A phenylalanine on a β-strand, with tyrosines and aliphatic side chains for neighbours, marks the binding site on the target, a DUF2950 domain-containing protein from Paraburkholderia. The binder is a nanobody. All structures here are modeled, so every effect on binding is a prediction rather than a measurement.

Target sequence: MMGQDASPDDAYHGYHYRILSAQGPHAPGGARSYVQQDMLTEGFALIAWPADYGKTGLTTFIVNQDGQLYQKNLGRQTARVAESIRSFDPDSSWQNVVP

Starting nanobody: QVQLVESGGGLVQAGGSLRLSCAVSGRTSDVLILGWFRQAPGKEREFVAGIEVATDSIYVADSAKGRFTISRDNAKNSVYLQMDSLKPEDTALYYCAALLLFRLPRTGIPVLAFYWGQGTQVTVSS

Predicted structure:
């Protein structure tokens, strides 16, 4: 059984996630949209954040299609901050997570 | 941890078709996204197509739109790439990939990680 049948809006292992359809200037290749007209042109990225900050996790993650993974503790306003993030943009405040 | 095993690659003439398969085993309940990437010699790996497991939402790169179709079979823990109208520029090593979100058993620490297979070669002759 691959994956869960739960909606993306439901918490998954105590985390929410959302697909990001753009990258910012701190991403490799600079700022660009992944979506051209009605299609992903160059891929995707994803953000995952704790459903209950402090209880289900402290760190928020962003990852792009190349597997470049970053993490940041967004603080007690994590849900509001994560919901405002619309691009994969790992500036110096994000910490690279090397596998 | 997951294992990804690709199959179905080969040599085909331009205009032909191939169907790639990827068998997924291990922590399959933790998979968020399954997808296909490709890498031609001397080039960077590029996204081809992906499917979000929870919703079956599909993402397809512009270079593959209208020609390639991604699908999955949950009962067989497999993801497929049907490639039609193949062109020589589709020649590449095709990788299956999975993005997982899980918790470490002892600490409960959340982990978000990509896993890749070894790849299957697709060669399209003119």
């Amino acid at each position: 059984m691959m994956g869960q049948d739960a909606s993306p809006d439901d918490a998954y292992h105590g985390y929410h996630y959302r697909i990001l359809s753009a990258q910012g200037p701190h991403a490799p290749g600079g700022a660009r949209s992944y979506v051209q007209q009605d299609m992903l042109t160059e891929g995707f990225a994803l953000i995952a954040w704790p459903a209950d900050y402090g209880k289900t996790g402290l760190t928020t993650f962003i990852v792009n299609q190349d597997g470049q993974l970053y993490q940041k503790n967004l603080g007690r306003q994590t849900a509001r901050v994560a919901e405002s993030i619309r691009s994969f943009d790992p500036d110096s405040s994000w910490q690279n997570v090397v596998p | 941890q997951v294992q990804l095993v690709e199959s179905g690659g080969g040599l085909v003439q331009a205009g032909g078709s191939l169907r790639l398969s990827c068998a997924v085993s291990g922590r399959t309940s933790d998979v968020l996204i399954l997808g296909w990437f490709r890498q031609a010699p001397g080039k960077e790996r590029e996204f081809v197509a992906g499917i979000e497991v929870a919703t079956d939402s599909i993402y397809v790169a512009d270079s593959a739109k209208g020609r390639f179709t991604i699908s999955r079979d949950n009962a067989k823990n497999s993801v497929y790439l049907q490639m039609d109208s193949l062109k020589p520029e589709d020649t590449a090593l095709y990788y299956c990939a999975a993005l997982l979100l899980f918790r470490l058993p002892r600490t409960g620490i959340p982990v978000l990680a990509f896993y890749w297979g070894q790849g299957t070669q697709v060669t399209v002759s003119s």

Each variant makes replacements in the incumbent, the best nanobody so far, and is compared with it.

## Positions 110 and 112

p.Pro110Leu/p.Leu112Tyr is predicted to destabilize the complex severely. In the incumbent's CDR3, Pro110 rests against target Tyr15 and Phe61, and Leu112 against target Phe61, Val63 and Leu69. The variant cannot be placed reliably; larger side chains may crowd this hydrophobic patch.

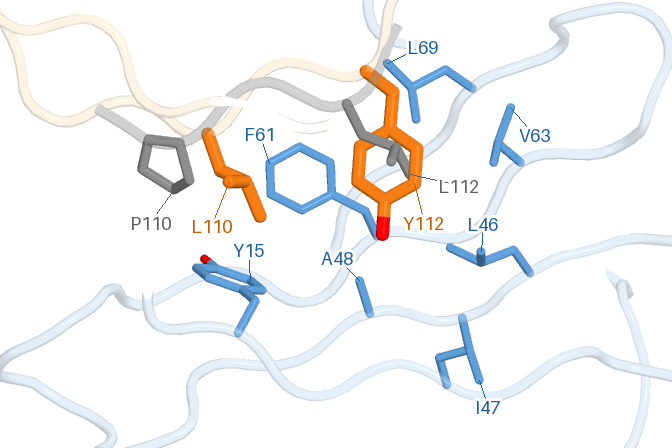
p.Pro110Leu/p.Leu112Tyr, with old side chains gray, new ones orange, and target residues, including Tyr15, Phe61 and Val63, blue. Only one of the repeated predictions is pictured each time, with dashes for its possible hydrogen bonds; only those that persist from model to model count as bonds in the text.

## Positions 28 and 112

With p.Thr28Ser/p.Leu112Pro, predicted binding is sharply reduced. No dependable binding mode emerges. Thr28 in CDR1 normally hydrogen-bonds to the target's N-terminal backbone, which serine could also do, so suspicion falls on proline shortening the hydrophobic reach of CDR3 or distorting it.

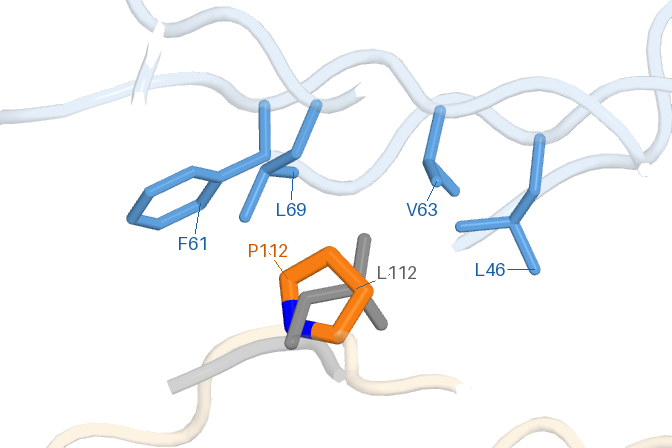
p.Leu112Pro beside target Phe61, Val63 and Leu69.

## Positions 29 and 112

p.Ser29Ile/p.Leu112Arg is predicted to diminish binding greatly. Binder Ser29 bonds to target Tyr12 through its backbone, which isoleucine retains, whereas arginine brings charge to a nonpolar patch. That mismatch is a plausible cause, though the variant's placement is uncertain.

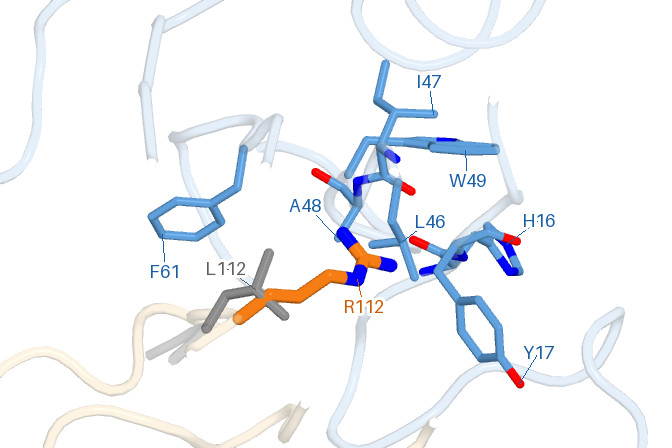
p.Leu112Arg, overlaid on the incumbent's pose, near target Tyr17, Leu46 and Phe61.

## Positions 102 and 110

For p.Phe102Leu/p.Pro110Gly, predicted binding is reduced. Binder position 102 loses a marginal contact with target His13, and Gly110 only grazes target Tyr15 and Phe61. Hydrogen bonds from binder Asn77 and Arg103 to the target backbone at Met2 and His13 also disappear. Glycine may leave CDR3 too flexible.

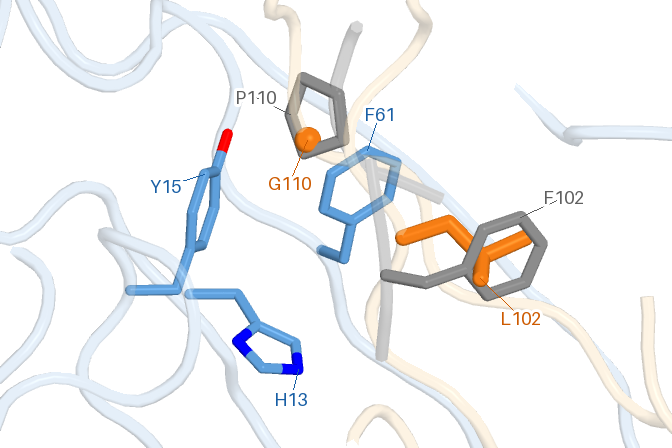
p.Phe102Leu/p.Pro110Gly with target His13, Tyr15 and Phe61.

## Positions 31 and 110

p.Val31Thr/p.Pro110Ala is predicted to stabilize the complex and becomes the incumbent. In CDR1, Thr31 turns a faint contact with target Tyr12 into a backbone hydrogen bond. Ala110 stays against target Tyr15, although packing with target Phe61 and Met2 decreases. The new bond may outweigh these losses, but neither replacement is tested alone.

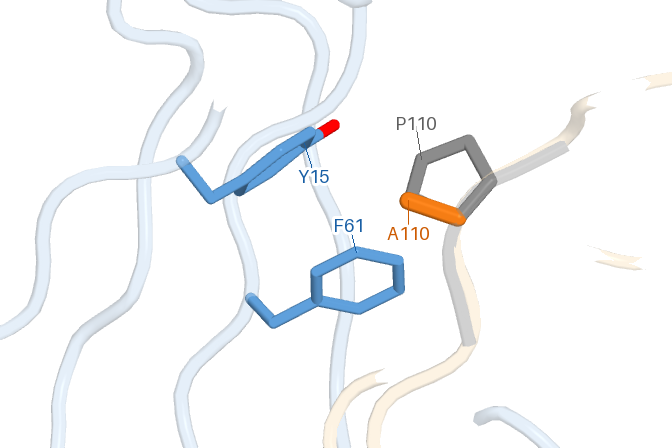
p.Pro110Ala beside target Tyr15 and Phe61.

## Positions 59, 99 and 101

p.Tyr59Arg/p.Leu99Ile/p.Leu101Ser is predicted to destabilize the complex strongly. It alters three packing sites together: binder Tyr59 on target Ile19 and Leu40, Leu99 on target Leu46 and Val63, and Leu101 on target Tyr12 and Tyr15. No credible arrangement results, perhaps because arginine and serine cover these surfaces poorly.

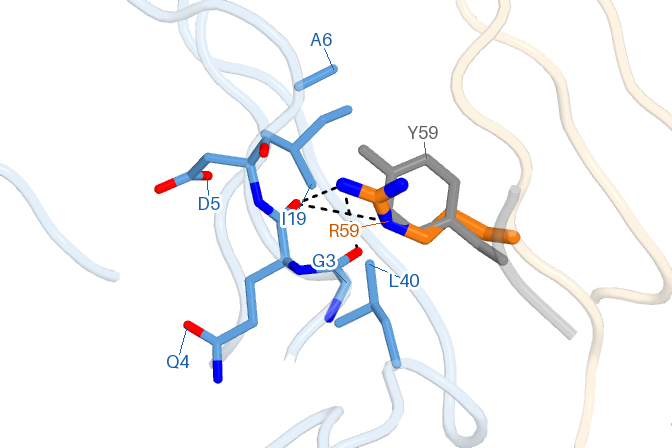
p.Tyr59Arg with target residues including Ile19 and Leu40.

## Positions 30 and 59

With p.Asp30Ser/p.Tyr59Ile, predicted binding is improved, and both replacements carry forward. Ser30 preserves the hydrogen bonds to target Tyr12 and His13. In CDR2, Ile59 keeps target Leu40 and trades Ile19 for Phe44, while binder Leu32 gains target Leu46. A compact aliphatic side chain may fit this corner more snugly.

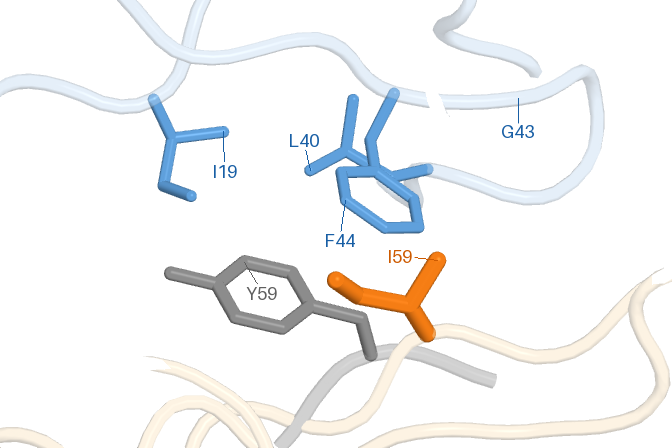
p.Tyr59Ile among target Ile19, Leu40 and Phe44.

## Positions 34 and 100

p.Leu34Ser/p.Leu100Arg is predicted to boost binding and takes over as incumbent. Neither position touches the target consistently before or after, and binder Leu112 loses contact with target Leu46. The contacts do not explain the gain.

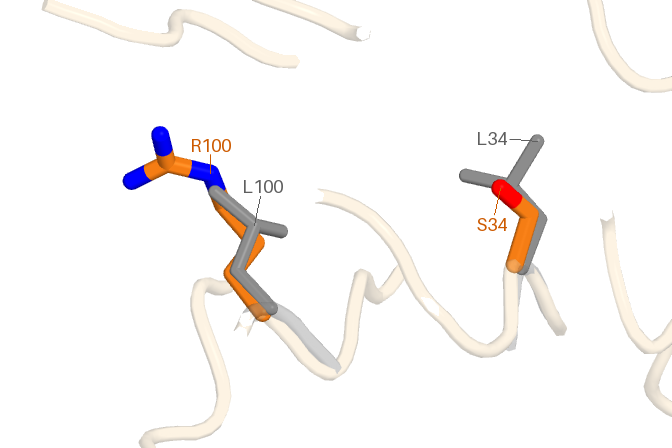
p.Leu34Ser/p.Leu100Arg, with no target residue near enough to draw.

## Positions 52 and 111

p.Glu52Trp/p.Val111Tyr is predicted to diminish binding severely. Glu52 in CDR2 lies against target Tyr17 and hydrogen-bonds to it, while binder Val111 merely brushes target Phe61. Losing the carboxylate or adding two bulky rings could explain why the variant finds no clear docking position.

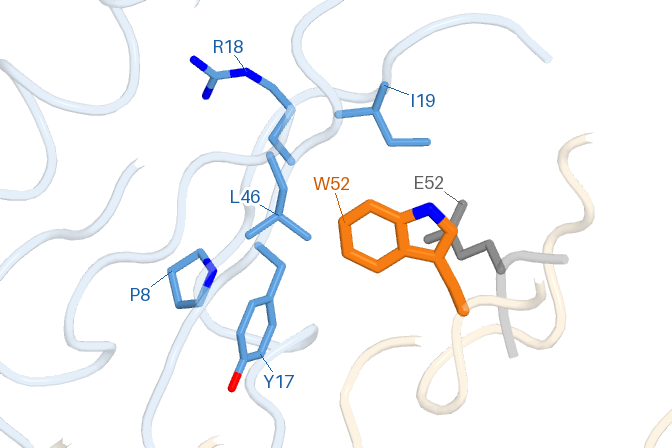
p.Glu52Trp near target Tyr17, Ile19 and Leu46.

## Positions 52 and 110

For p.Glu52Met/p.Ala110Leu, predicted binding is greatly reduced. Met52 contacts target Ile19 and gives up the bond to target Tyr17. Leu110 reaches target Phe61 as well as Tyr15, but binder Arg103 loses its bond to the target His13 backbone. Extra packing apparently cannot repay the lost polar contacts.

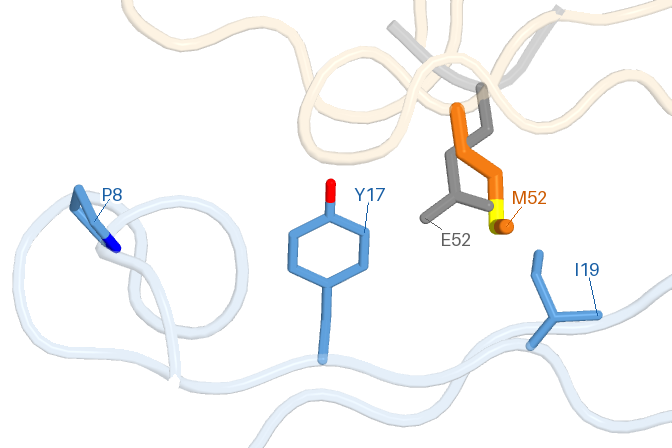
p.Glu52Met with target Pro8, Tyr17 and Ile19.

## Positions 58, 102 and 104

p.Ile58Leu/p.Phe102Ser/p.Leu104Glu is predicted to stabilize the complex, and all three replacements are kept. None of the old residues holds a lasting target contact, and afterwards only Ser102 skims target His13. Polar residues may suit these CDR3 positions, but the interface offers no clear explanation.

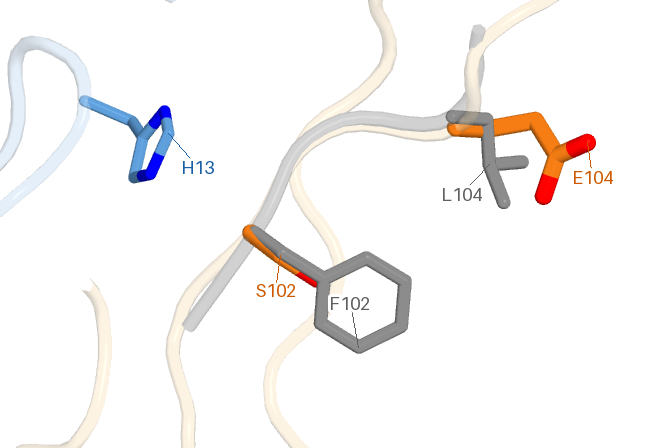
p.Phe102Ser/p.Leu104Glu with target His13.

## Positions 30 and 112

p.Ser30Asp/p.Leu112Phe is predicted to destabilize the complex markedly. Yet contacts grow: Phe112 adds target Leu46 and Ala48 to leucine's partners, and Asp30 hydrogen-bonds to target Tyr12 and His13, whereas the incumbent's Ser30 now only grazes the histidine. These contacts leave the loss unexplained, though accommodating the ring might strain CDR3.

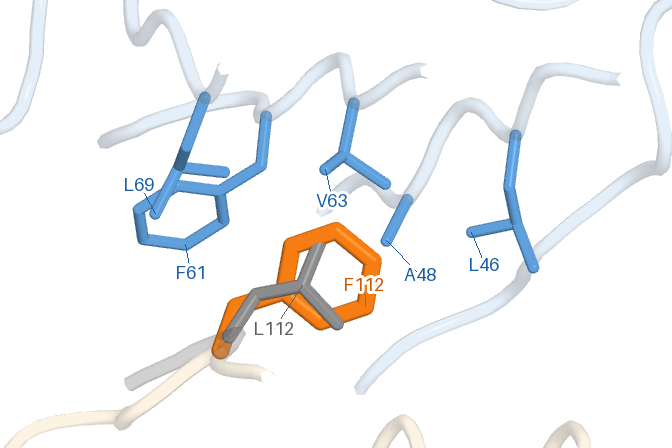
p.Leu112Phe amid target Leu46, Ala48, Phe61, Val63 and Leu69.

## Positions 34 and 114

With p.Ser34Tyr/p.Phe114Arg, predicted binding is reduced. Binder position 34 still lacks a stable contact. In CDR3, Phe114 covers target Val63 and Gly67, whereas arginine hydrogen-bonds to the target backbone at Gln65 and Asp66. Such bonds compete with water and may be worth less than the ring's packing.

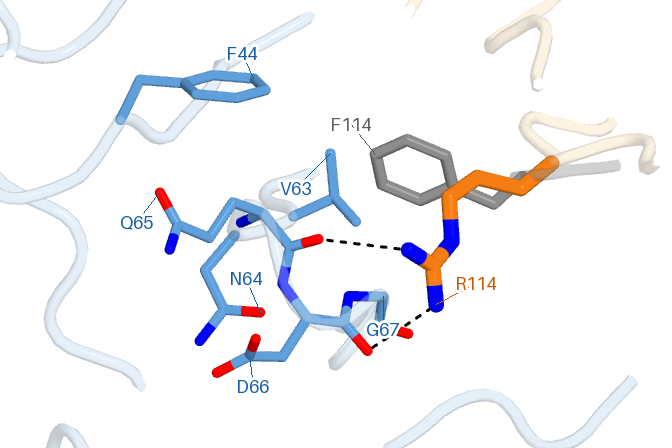
p.Phe114Arg beside target Val63, Gln65, Asp66 and Gly67.

## Positions 34 and 114 revisited

p.Ser34Ala/p.Phe114Leu is predicted to diminish binding. Ala34, like serine, makes no persistent contact, while Leu114 loses target Val63 and scarcely reaches target Gly67. Hydrophobicity alone seems insufficient here without the ring's breadth.

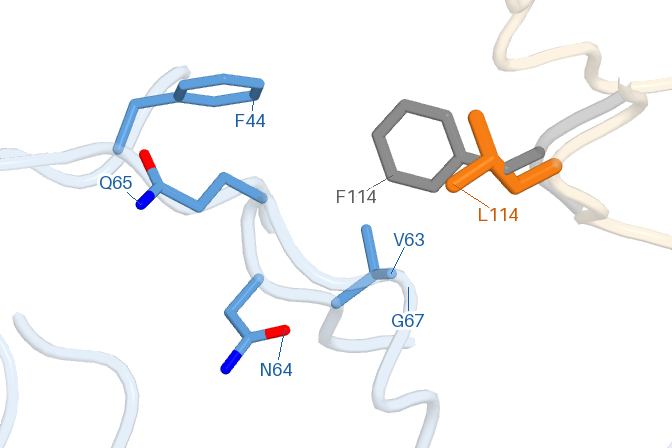
p.Phe114Leu near target Phe44, Val63 and Gly67.

## Positions 29 and 101

For p.Ser29Arg/p.Leu101Ser, predicted binding is steeply reduced. Binder Ser29 only brushes target Gly3 and Gln4, but Leu101 leans on target Tyr15. Removing that nonpolar contact is the likelier cause, although there is no trustworthy model of the complex to confirm it.

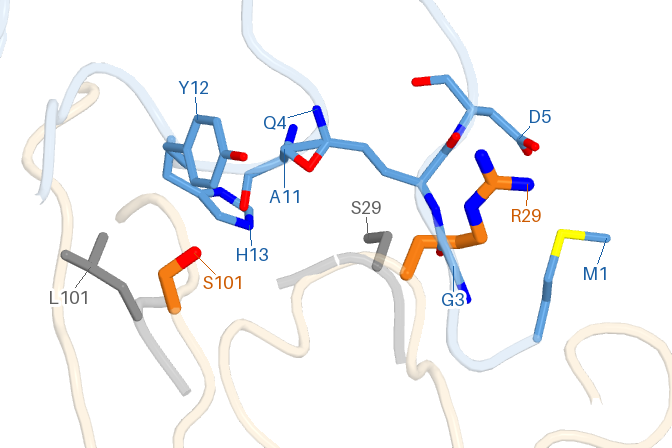
p.Ser29Arg/p.Leu101Ser, overlaid on the incumbent's pose, near target Gly3, Gln4, Tyr12 and His13.

## Positions 30 and 110

p.Ser30Asn/p.Ala110Ser is predicted to diminish binding substantially. Asn30 makes fuller contact with target His13 than serine does. However, Ala110 meets both target Tyr15 and Phe61 in this incumbent, and Ser110 keeps only the tyrosine. Binder Arg103 again loses its bond to the target His13 backbone. A hydroxyl may sit poorly against these rings.

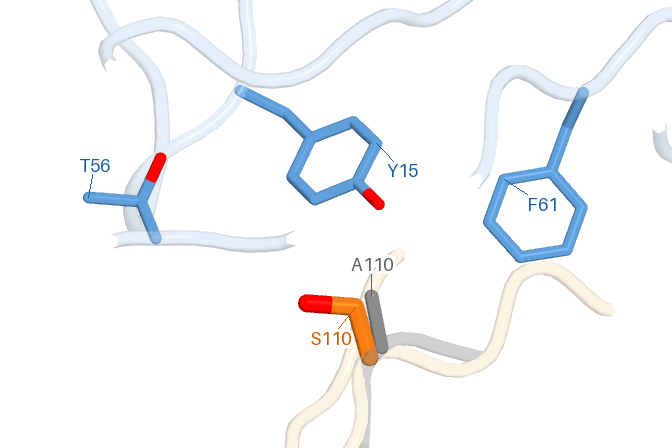
p.Ala110Ser with target Tyr15, Thr56 and Phe61.

## Positions 99, 101 and 103

p.Leu99Phe/p.Leu101Ser/p.Arg103Met is predicted to destabilize the complex greatly. The incumbent's two leucines contact target Val63 and Tyr15, and its Arg103 bonds to the target backbone at His13 and Thr56, which methionine's side chain cannot mimic. The variant has no well-defined placement, and any of the three replacements could contribute.

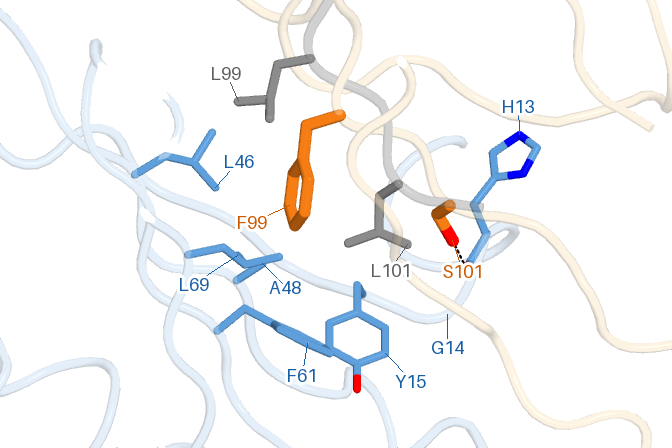
p.Leu99Phe/p.Leu101Ser near target His13, Tyr15, Leu46 and Phe61.

## The resulting design

The overall best is the p.Ile58Leu/p.Phe102Ser/p.Leu104Glu variant, which also inherits p.Asp30Ser/p.Val31Thr/p.Leu34Ser/p.Tyr59Ile/p.Leu100Arg/p.Pro110Ala. Its predicted binding is greatly improved over the start, and its interface is modeled with confidence.

Final nanobody: QVQLVESGGGLVQAGGSLRLSCAVSGRTSSTLISGWFRQAPGKEREFVAGIEVATDSLIVADSAKGRFTISRDNAKNSVYLQMDSLKPEDTALYYCAALRLSREPRTGIAVLAFYWGQGTQVTVSS

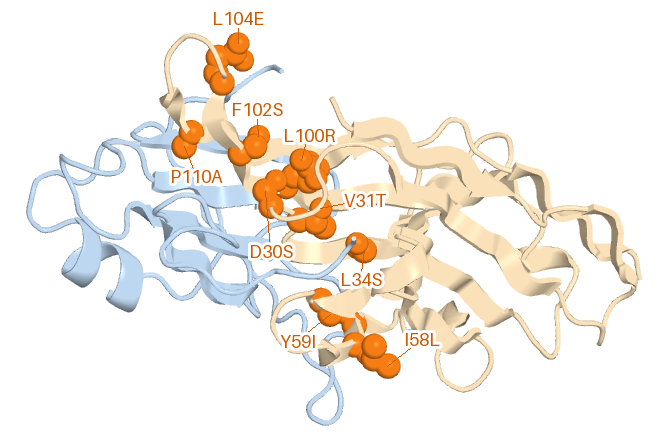
The whole final complex, with the target pale blue, the binder pale orange and side chains that differ from the start as orange spheres.

## What this target wants

The predictions favor closely fitted nonpolar side chains over the target's strands. In CDR3, that means Leu112 on target Phe61, Val63 and Leu69, a small Ala110 on target Tyr15 and Phe61, Leu101 on target Tyr15, and Leu99 and an aromatic Phe114 on target Val63. Binder Leu32, Ile33, Phe47 and Ile59 extend the cover across target Tyr17, Ile19, Leu40 and Phe44.

They also favor two polar anchors: binder Glu52 bonding to target Tyr17, and binder Arg103 to the target backbone at His13 and Thr56. Polar residues are accommodated at binder positions 34, 100, 102 and 104, which make little or no contact.

Because replacements always come in groups, individual effects remain inferences. With that caution, the predictions argue against replacing binder Leu112 with an aromatic, arginine or proline, putting serine at 101, using glycine, leucine or serine at 110, removing the ring at 114, or trading either polar anchor for a hydrophobic side chain.